# Nanobody changes against the lipase EXL3

The target was EXL3, a GDSL esterase/lipase from Triticinae, and the sequence used may cover only one domain of it. The site was a mainly helical surface with adjoining loops, carrying charged, polar and aromatic side chains.

Target sequence: MLQTATSSTGQLELFLEYKERLRTLVGEEEMTRVISEGIYFTVMGANDLANNYFAIPLRRHQYDLPSYVKFLVSSAVNFTMKLNDMGAKKIAFIGIPPIGCCPSQRELGSRECEPMRNQAANLFNSEIEKEIHRLDAEQNVQGSKFIYLDIYYNLLDLIQRPGFYDFKEVTEGCCGSTVLNAAIFIKNHPACPNAYDYIFWDSFHPTEKAYNIVVDKLFQQNMQYLM

Starting nanobody: QVQLVESGGGLVQAGGSLRLSCAASGFTFSKQDMHWYRQAPGKEREWVAAIRAGSGSTHYADSVKGRFTISRDNAKNTVYLQMNSLKPEDTAVYYCNVRIYYFGEGLVDYWGQGTQVTVSS

Predicted complex (target, then binder):
């Protein structure tokens, strides 16, 4: 079994530990100020759809897509609210990217973006965006700000118009296109010499160049609303 | 209402030239990047060229670099595609495109109805 990321509950415990260490160093009042002035970016849902829903056929039999998405959205909202209750006042939720366009998730033969995964991402994004706007409306008078960051369409723009951003490779990862390549680091594998030509670094993750372009677009579109 | 109207297509012999135009309205033209796409029969729509607002820098698909030139005239709200050294493979319907960001809605694509370019051998 591959190592997994820290659970959402585990991430909240790490945040509590961080707050306590900070309180010890600078005192309660200053700790509260630092925590409340920070901007918190949350990313949830993509691995759950790609690795849990679509990769496990029995899971798809047990849950229809809308019900599974509703479960994921509810979990993400709960995490976001707990983070806010713990003192985070400025929270940005980053939506799910077009996961069907990731090298490991594309159609095997045609290498086109896989439409059901993208449909699921869009459904999650539509529902979580509504929830983030609701939280913002409810908590704004208490000094909290919640925004939704549309990574889906901003990354899709690069994928659909790669020459506009000086990319040459859209469908394959610079360091491999399979989950195995991403999960196993082979000591003698060749370096990726032309990373600036690729949207994807490996089977799932964008390159630094692609990330920088998307982050800049999201910043220009949204950051005034956190200020 | 955003509207894009392409013109200038037609039949031309291989090696010939055509100039396409796209008249735009319903948005602040000078502030938007403008794009050309094309779609050959039985194939997906593909990106061809773009010109940025502000800087005016131009970008091309590898298949058309050195043969096609995109330009814009902000006073006339018009983008052009000069197509030289045309090949039969350039036969397609050519579309003008703008992608506009709206807060709350995200990125929205607008397309013209297209103009046919046919290159005979």
């Amino acid at each position: 079994m591959l190592q997994t990321a820290t659970s959402s509950t585990g991430q909240l415990e790490l945040f509590l530990e961080y707050k306590e260490r900070l309180r010890t160093l600078v005192g309660e009042e200053e700790m509260t100020r630092v925590i409340s002035e920070g901007i918190y970016f949350t990313v949830m849902g993509a691995n759950d759809l790609a690795n849990n829903y679509f990769a496990i056929p029995l899971r798809r039999h047990q849950y229809d897509l809308p019900s599974y998405v509703k479960f994921l959205v509810s979990s993400a909202v709960n995490f976001t609210m707990k983070l806010n209750d713990m003192g985070a006042k400025k929270i940005a939720f980053i939506g799910i990217p077009p996961i069907g366009c990731c090298p490991s998730q594309r159609e095997l033969g045609s290498r086109e973006c896989e439409p059901m995964r993208n449909q699921a991402a869009n459904l999650f994004n539509s529902e979580i965006e509504k929830e983030i706007h609701r939280l913002d409306a409810e908590q704004n008078v208490q000094g909290s700000k919640f925004i939704y960051l549309d990574i889906y369409y901003n990354l899709l723009d690069l994928i659909q118009r790669p020459g506009f951003y000086d990319f040459k490779e859209v469908t394959e990862g610079c360091c491999g296109s399979t989950v195995l390549n991403a999960a196993i680091f082979i000591k003698n594998h060749p370096a990726c010499p032309n990373a600036y030509d690729y949207i994807f670094w490996d089977s799932f993750h964008p390159t630094e160049k692609a990330y920088n372009i998307v982050v800049d677009k999201l910043f220009q579109q949204n950051m005034q609303y956190l200020m | 209402q955003v509207q894009l109207v392409e013109s200038g297509g037609g039949l031309v012999q291989a090696g010939g030239s055509l100039r396409l135009s796209c008249a735009a309205s319903g948005f602040t033209f000078s502030k938007q990047d403008m794009h050309w796409y094309r779609q050959a029969p039985g194939k997906e729509r593909e990106w061809v060229a773009a010109i940025r607002a502000g800087s005016g820098s131009t970008h091309y698909a590898d298949s058309v670099k050195g043969r096609f030139t995109i330009s814009r005239d902000n006073a006339k709200n018009t983008v052009y595609l000069q197509m030289n050294s045309l090949k039969p493979e350039d036969t397609a319907v050519y579309y003008c495109n703008v992608r506009i960001y709206y807060f709350g809605e995200g990125l929205v694509d607008y397309w013209g109805q297209g103009t046919q370019v046919t290159v005979s051998s």

All structures and effects on binding described here were computed, not measured. Each variant was built from and compared with the reference, the best design up to that point. Numbering runs sequentially along each chain, without an antibody scheme.

## Arg99 to Gly

Arg99, in the nanobody's CDR3, had no assignable contacts because the starting design lacked a reliable pose. Changing it to glycine was predicted to diminish binding. The pose remained uncertain, so contacts could not explain the result.

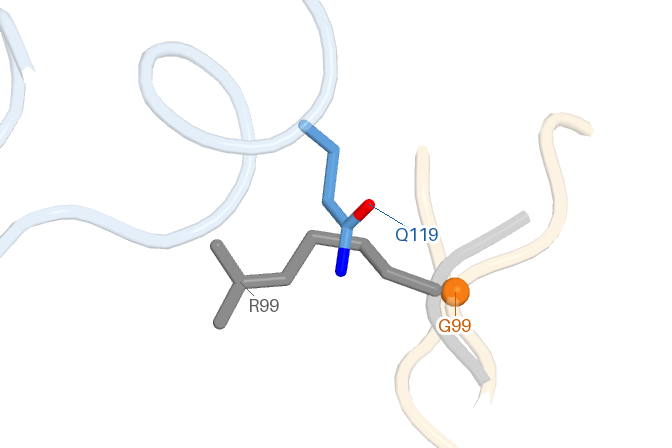
Arg99 to Gly near target Gln119, with the old binder overlaid on the new pose, the old side chain gray, the new orange and target residues blue. The close-ups each come from a single predicted structure, whose polar contacts are dashed; the description keeps to bonds found in a majority of the models.

## Leu107 to Tyr

CDR3 Leu107, likewise without known partners, became tyrosine. The change was predicted to boost binding greatly, and the variant became the reference. A well-defined pose appeared, with Tyr107 lying against the target's Tyr153, Asn154 and Lys217 and hydrogen bonding to Asn154, Lys217 and Gln221. An aromatic ring with a polar tip probably anchored the loop as leucine could not.

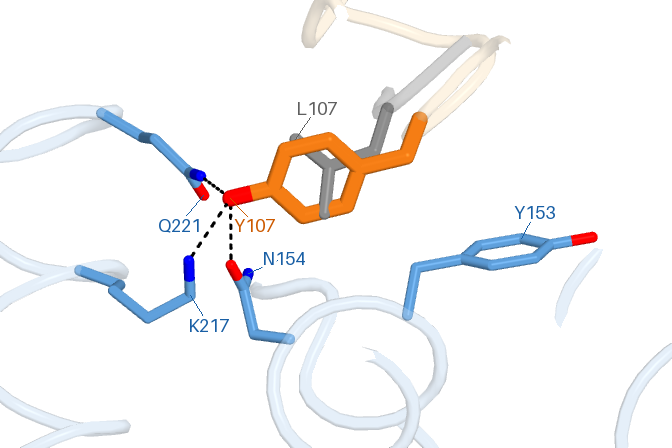
Leu107 to Tyr, with target Tyr153, Asn154, Lys217 and Gln221.

## Arg52 to Gly and Tyr101 to Val

Arg52 in CDR2 rested on the target's Phe164 and hydrogen bonded to its backbone, while Tyr101 in CDR3 lay against the target's Asp150 and Gln221. Glycine and valine in their respective places were predicted to diminish binding sharply. No reliable pose remained. Both side chains had been shortened, so neither change could be blamed alone.

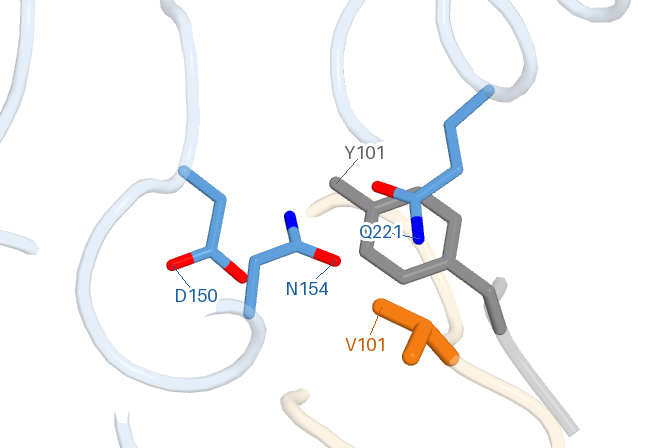
Tyr101 to Val, with target Asp150, Asn154 and Gln221.

## Asp33 to Asn and Gly106 to Tyr

This variant changed CDR1 Asp33, which touched the target's Phe164, to asparagine, and CDR3 Gly106, which grazed the target's Asp150 and Tyr153, to tyrosine. Predicted binding was much diminished, and the pose became uncertain. A bulky ring may have crowded the loop, but the two effects were not separated.

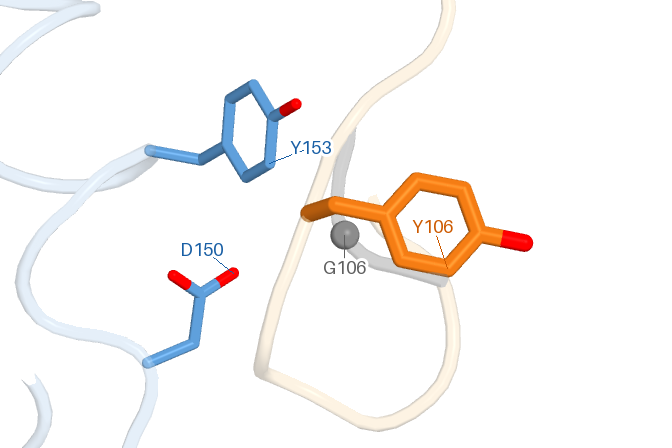
Gly106 to Tyr, overlaid on the reference pose, with target Asp150 and Tyr153.

## Tyr101 to Glu

Tyr101, set against the target's Asp150 and Gln221, was changed on its own to glutamate. This was predicted to diminish binding severely, and the nanobody could no longer be placed reliably. Losing the ring and putting a negative charge near Asp150 probably both contributed.

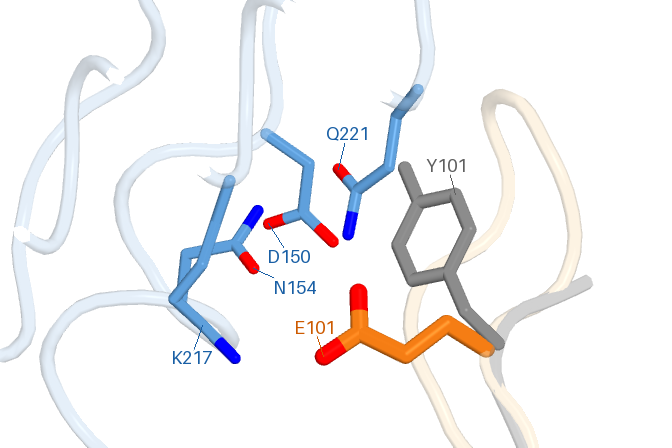
Tyr101 to Glu, overlaid on the reference pose, with target Asp150, Asn154, Lys217 and Gln221.

## Arg52 to His and Tyr101 to Arg

Histidine replaced Arg52 at the target's Phe164, and arginine replaced Tyr101 at the target's Asp150 and Gln221. Together they were predicted to diminish binding.

His52 still touched Phe164, and Arg101 formed a salt bridge with Asp150. The binder's His59 gained hydrogen bonds to the target's Asp166 and Phe164 backbone, and its Asn97 gained one to the target's Arg161. However, Tyr107 lost its packing on Asn154 and its bonds to Lys217 and Gln221, which may have outweighed these gains.

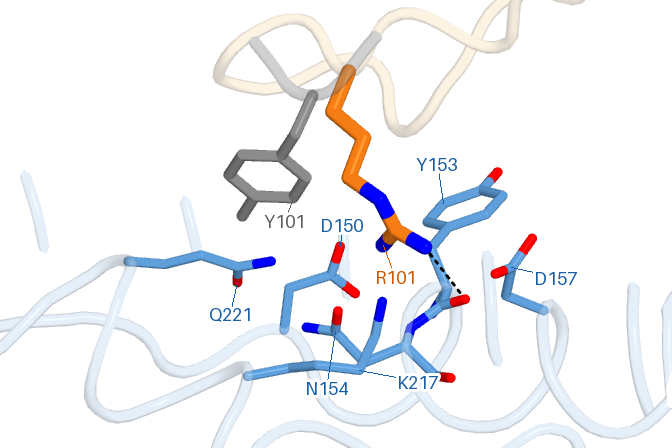
Tyr101 to Arg, with target Asp150, Tyr153, Asn154, Asp157, Lys217 and Gln221.

## Ala50 to Gly and Arg52 to Ser

CDR2 Ala50 and Arg52 both contacted the target's Phe164. Trimming them to glycine and serine was predicted to boost binding, and both changes were carried forward. The smaller residues only brushed Phe164, but the His59 and Asn97 bonds of the previous variant reappeared, this time with Tyr107 undisturbed. Removing the long arginine may have let that face of the nanobody settle onto the target.

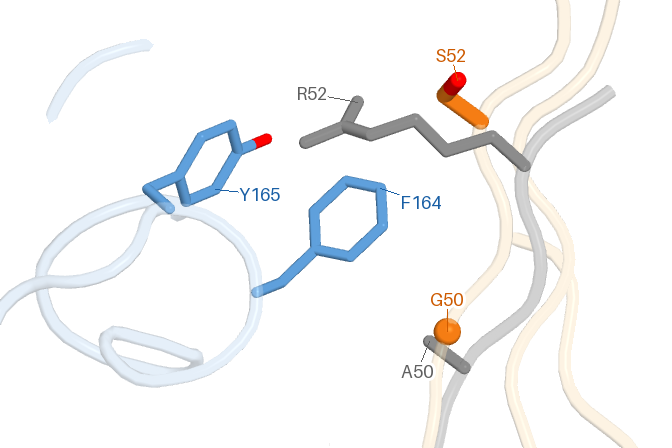
Ala50 to Gly and Arg52 to Ser, with target Phe164 and Tyr165.

## Phe103 to Arg

Phe103 in CDR3 leaned on the target's Tyr225 and was changed to arginine. A boost in binding was predicted, making this the new reference. Arg103 kept the packing and added a hydrogen bond to Tyr225, while the binder's Tyr101 gained one to the target's Asp150. A long side chain with a polar end apparently suited the tyrosine better than a plain ring.

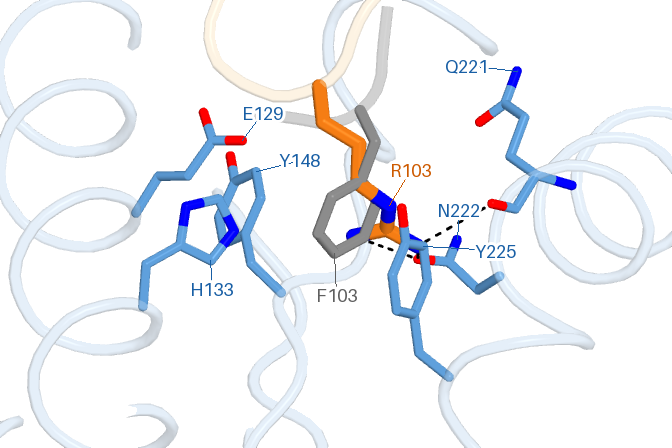
Phe103 to Arg, with target Glu129, His133, Gln221 and Tyr225.

## Arg103 to Asp

Arg103, packed and hydrogen bonded to the target's Tyr225, became aspartate. The change was predicted to diminish binding. Asp103 lost Tyr225 and only skimmed the target's Glu129, so it was probably too short and unfavorably charged.

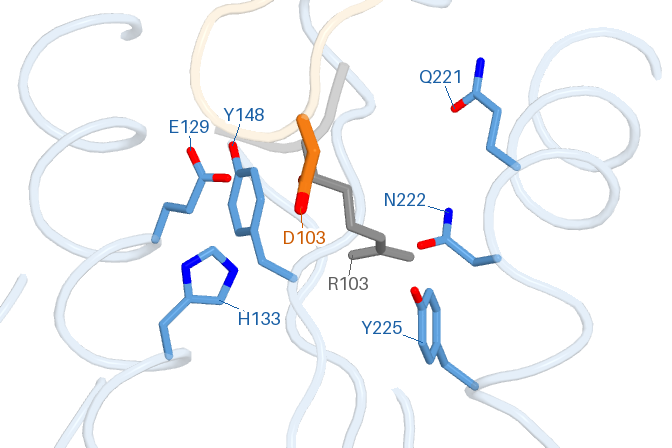
Arg103 to Asp, with target Glu129, His133, Gln221 and Tyr225.

## Arg99 to Asn and Tyr101 to Ala

In the reference, Arg99 formed a salt bridge with the target's Asp157, hydrogen bonded to its Gln160 and lay against its Arg161 despite their like charges. Tyr101 held the target's Asp150 and Gln221. Changing the pair to asparagine and alanine was predicted to diminish binding greatly.

Asn99 hardly reached Arg161, and Ala101 had no lasting contact. The binder's His35 and Asn97 lost their bonds to Arg161, as did Tyr107 to Lys217. New Arg161 contacts from framework Tyr37 and Trp47 apparently could not compensate.

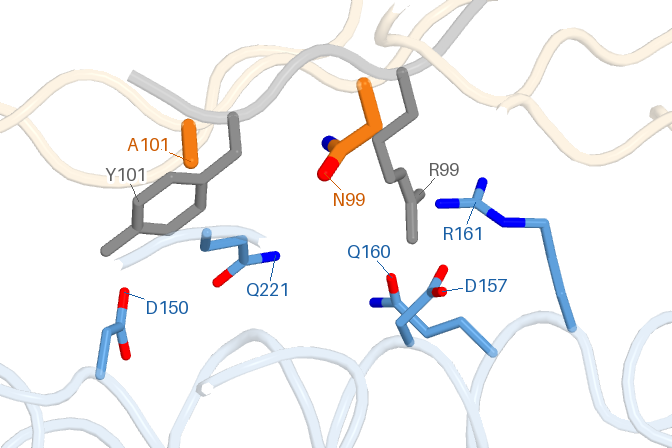
Arg99 to Asn and Tyr101 to Ala, with target Asp150, Asp157, Gln160, Arg161 and Gln221.

## Gly106 to Leu

Gly106, in light contact with the target's Asp150 and Tyr153, was changed to leucine. Predicted binding was diminished. Leu106 packed against Tyr153, but the Tyr101 bond to Asp150 and the Tyr107 bond to Lys217 disappeared. The added side chain probably shifted these nearby binder tyrosines.

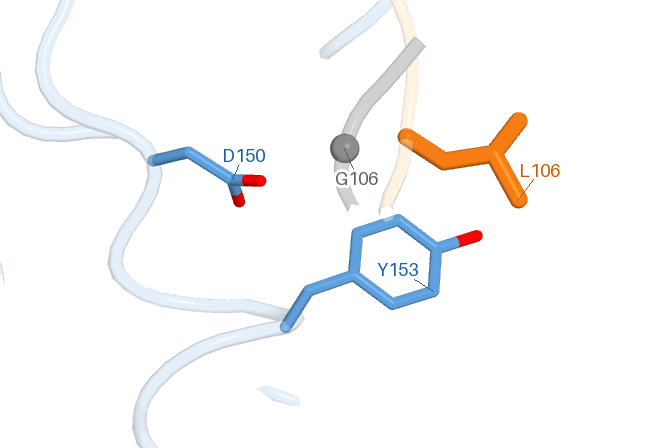
Gly106 to Leu, with target Asp150 and Tyr153.

## Gly50 to Ala

Gly50, just touching the target's Phe164, was returned to alanine. This was predicted to leave binding about the same, and glycine was retained. The binder's Ala50 and Ser52 now both packed against Phe164, while its Tyr37 lost packing on the target's Arg161. The earlier gain from the pair therefore probably came mainly from position 52.

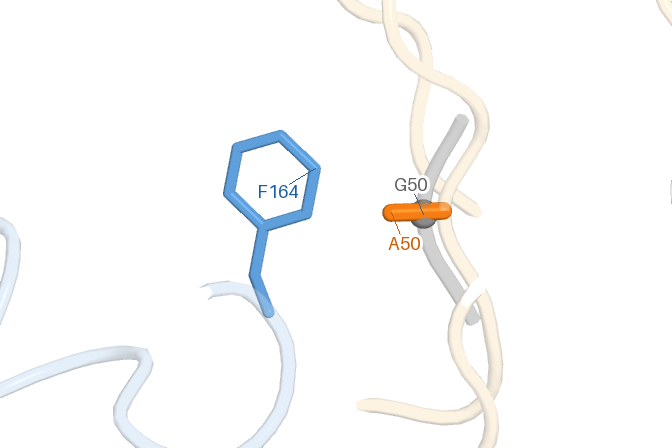
Gly50 to Ala, with target Phe164.

## Gly106 to Asp

Aspartate replaced Gly106 beside the target's Asp150 and Tyr153, and was predicted to diminish binding. Asp106 only grazed Tyr153. The same bonds broke as with leucine, along with one from the binder's Gly104 backbone to the target's Glu129. Similar losses from such different side chains suggested that the loop needed glycine's small size or flexibility.

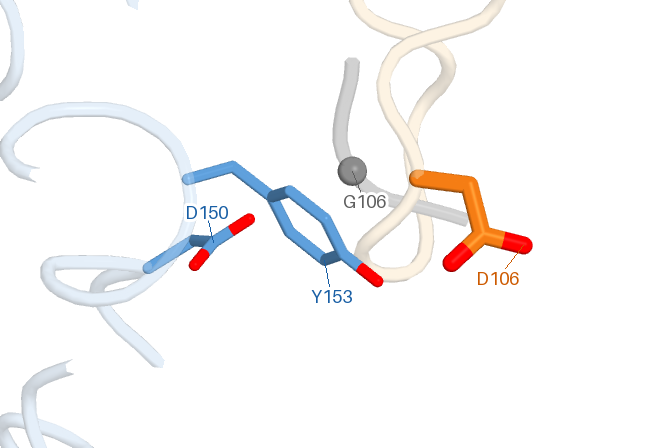
Gly106 to Asp, with target Asp150 and Tyr153.

## Arg99 to Tyr

Arg99, the partner of the target's Asp157, Gln160 and Arg161, became tyrosine. The prediction was for diminished binding. Tyr99 lay against Asp157 and Arg161 but made neither the salt bridge nor the Gln160 bond. Arg161 lost the binder's His35 and traded packing with Tyr37 for a hydrogen bond, also pairing with the binder's Asp109. Arginine's polar contacts seemed worth more than relief from the like charge.

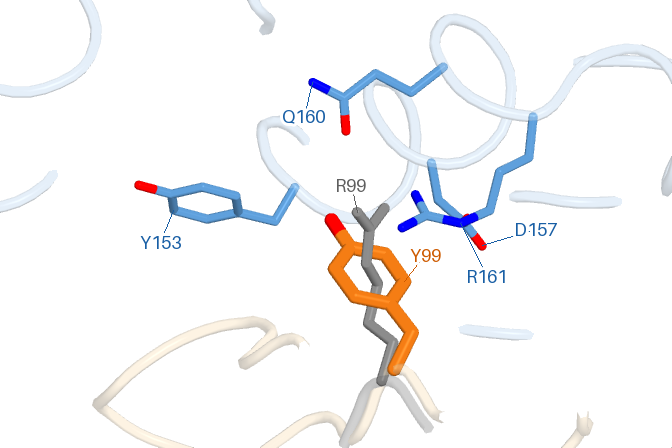
Arg99 to Tyr, with target Tyr153, Asp157, Gln160 and Arg161.

## Ser52 to Ala

Ser52, which brushed the target's Phe164, was changed to alanine. Predicted binding hardly moved, and serine stayed. Ala52 made the same light contact, suggesting that small size mattered more here than the hydroxyl.

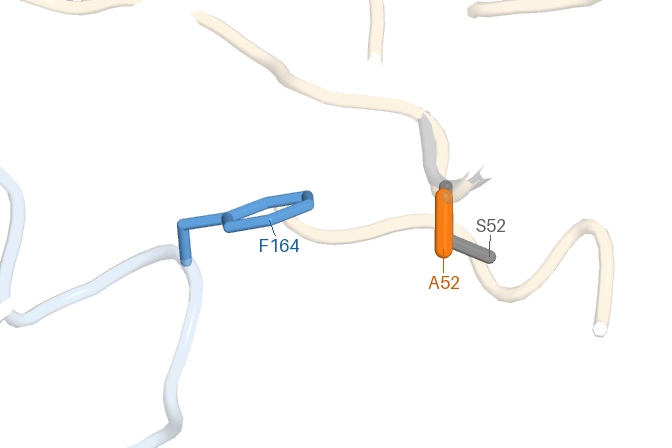
Ser52 to Ala, with target Phe164.

## Gly104 to Tyr

CDR3 Gly104, bonded through its backbone to the target's Glu129, became tyrosine. No real change in binding was predicted, so the reference stood. Tyr104 kept the backbone bond, packed against the target's Glu129 and His133, and hydrogen bonded to His133. Why these additions brought no gain was unclear.

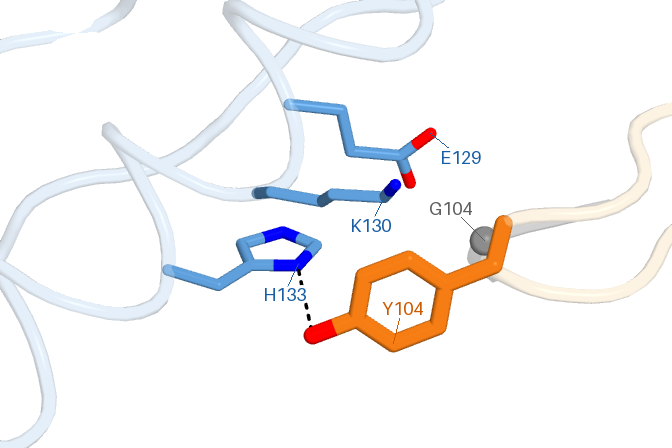
Gly104 to Tyr, with target Glu129, Lys130 and His133.

## His59 to Lys

CDR2 His59 rested on the target's Phe164 and hydrogen bonded to that residue's backbone and to Asp166. Lysine in its place was predicted to bind about equally well and was not kept. Lys59 touched both residues and formed a salt bridge with Asp166, which probably just offset the lost backbone bond.

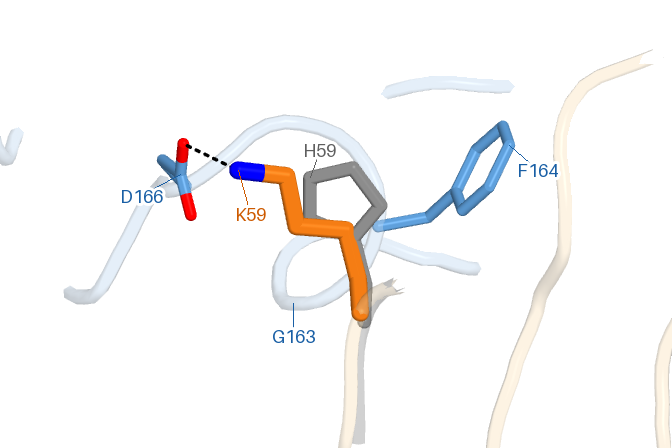
His59 to Lys, with target Gly163, Phe164 and Asp166.

## The final design

The best design combined Ala50 to Gly, Arg52 to Ser, Phe103 to Arg and Leu107 to Tyr. It had a confidently modelled interface and was predicted to bind far better than the start.

Final nanobody: QVQLVESGGGLVQAGGSLRLSCAASGFTFSKQDMHWYRQAPGKEREWVAGISAGSGSTHYADSVKGRFTISRDNAKNTVYLQMNSLKPEDTAVYYCNVRIYYRGEGYVDYWGQGTQVTVSS

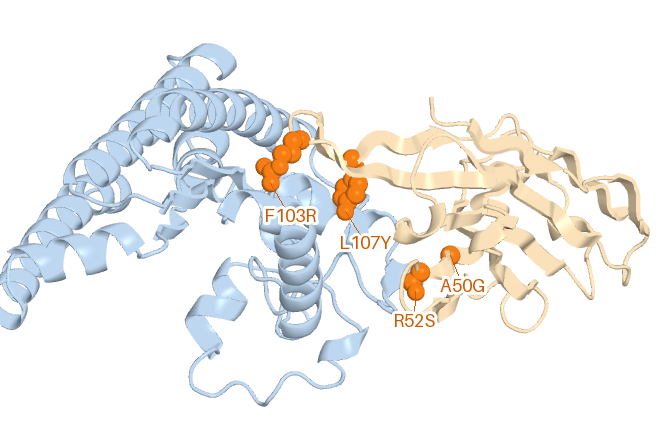
The final complex, with the target pale blue, the binder pale orange and side chains that differ from the start as orange spheres.

## What this target wants from a binder

The predictions favored an interface carried by CDR3, with side chains that both pack and make polar contacts. These were Tyr107 at the target's Tyr153, Asn154, Lys217 and Gln221, Tyr101 at its Asp150 and Gln221, Arg99 at its Asp157 and Gln160, and Arg103 at its Tyr225.

The target's Arg161 was held by the binder's His35, Tyr37 and Asn97, and its Phe164 by Asp33, His35, Trp47 and His59. A small residue was favored at binder position 52. Position 50 accepted glycine or alanine, 59 histidine or lysine, and 104 glycine or tyrosine.

The predictions argued against acidic residues at binder positions 101 and 103, against replacing Arg99, and against adding a side chain at Gly106. New contacts did not pay when they came at the expense of the bonds made by Tyr101 and Tyr107.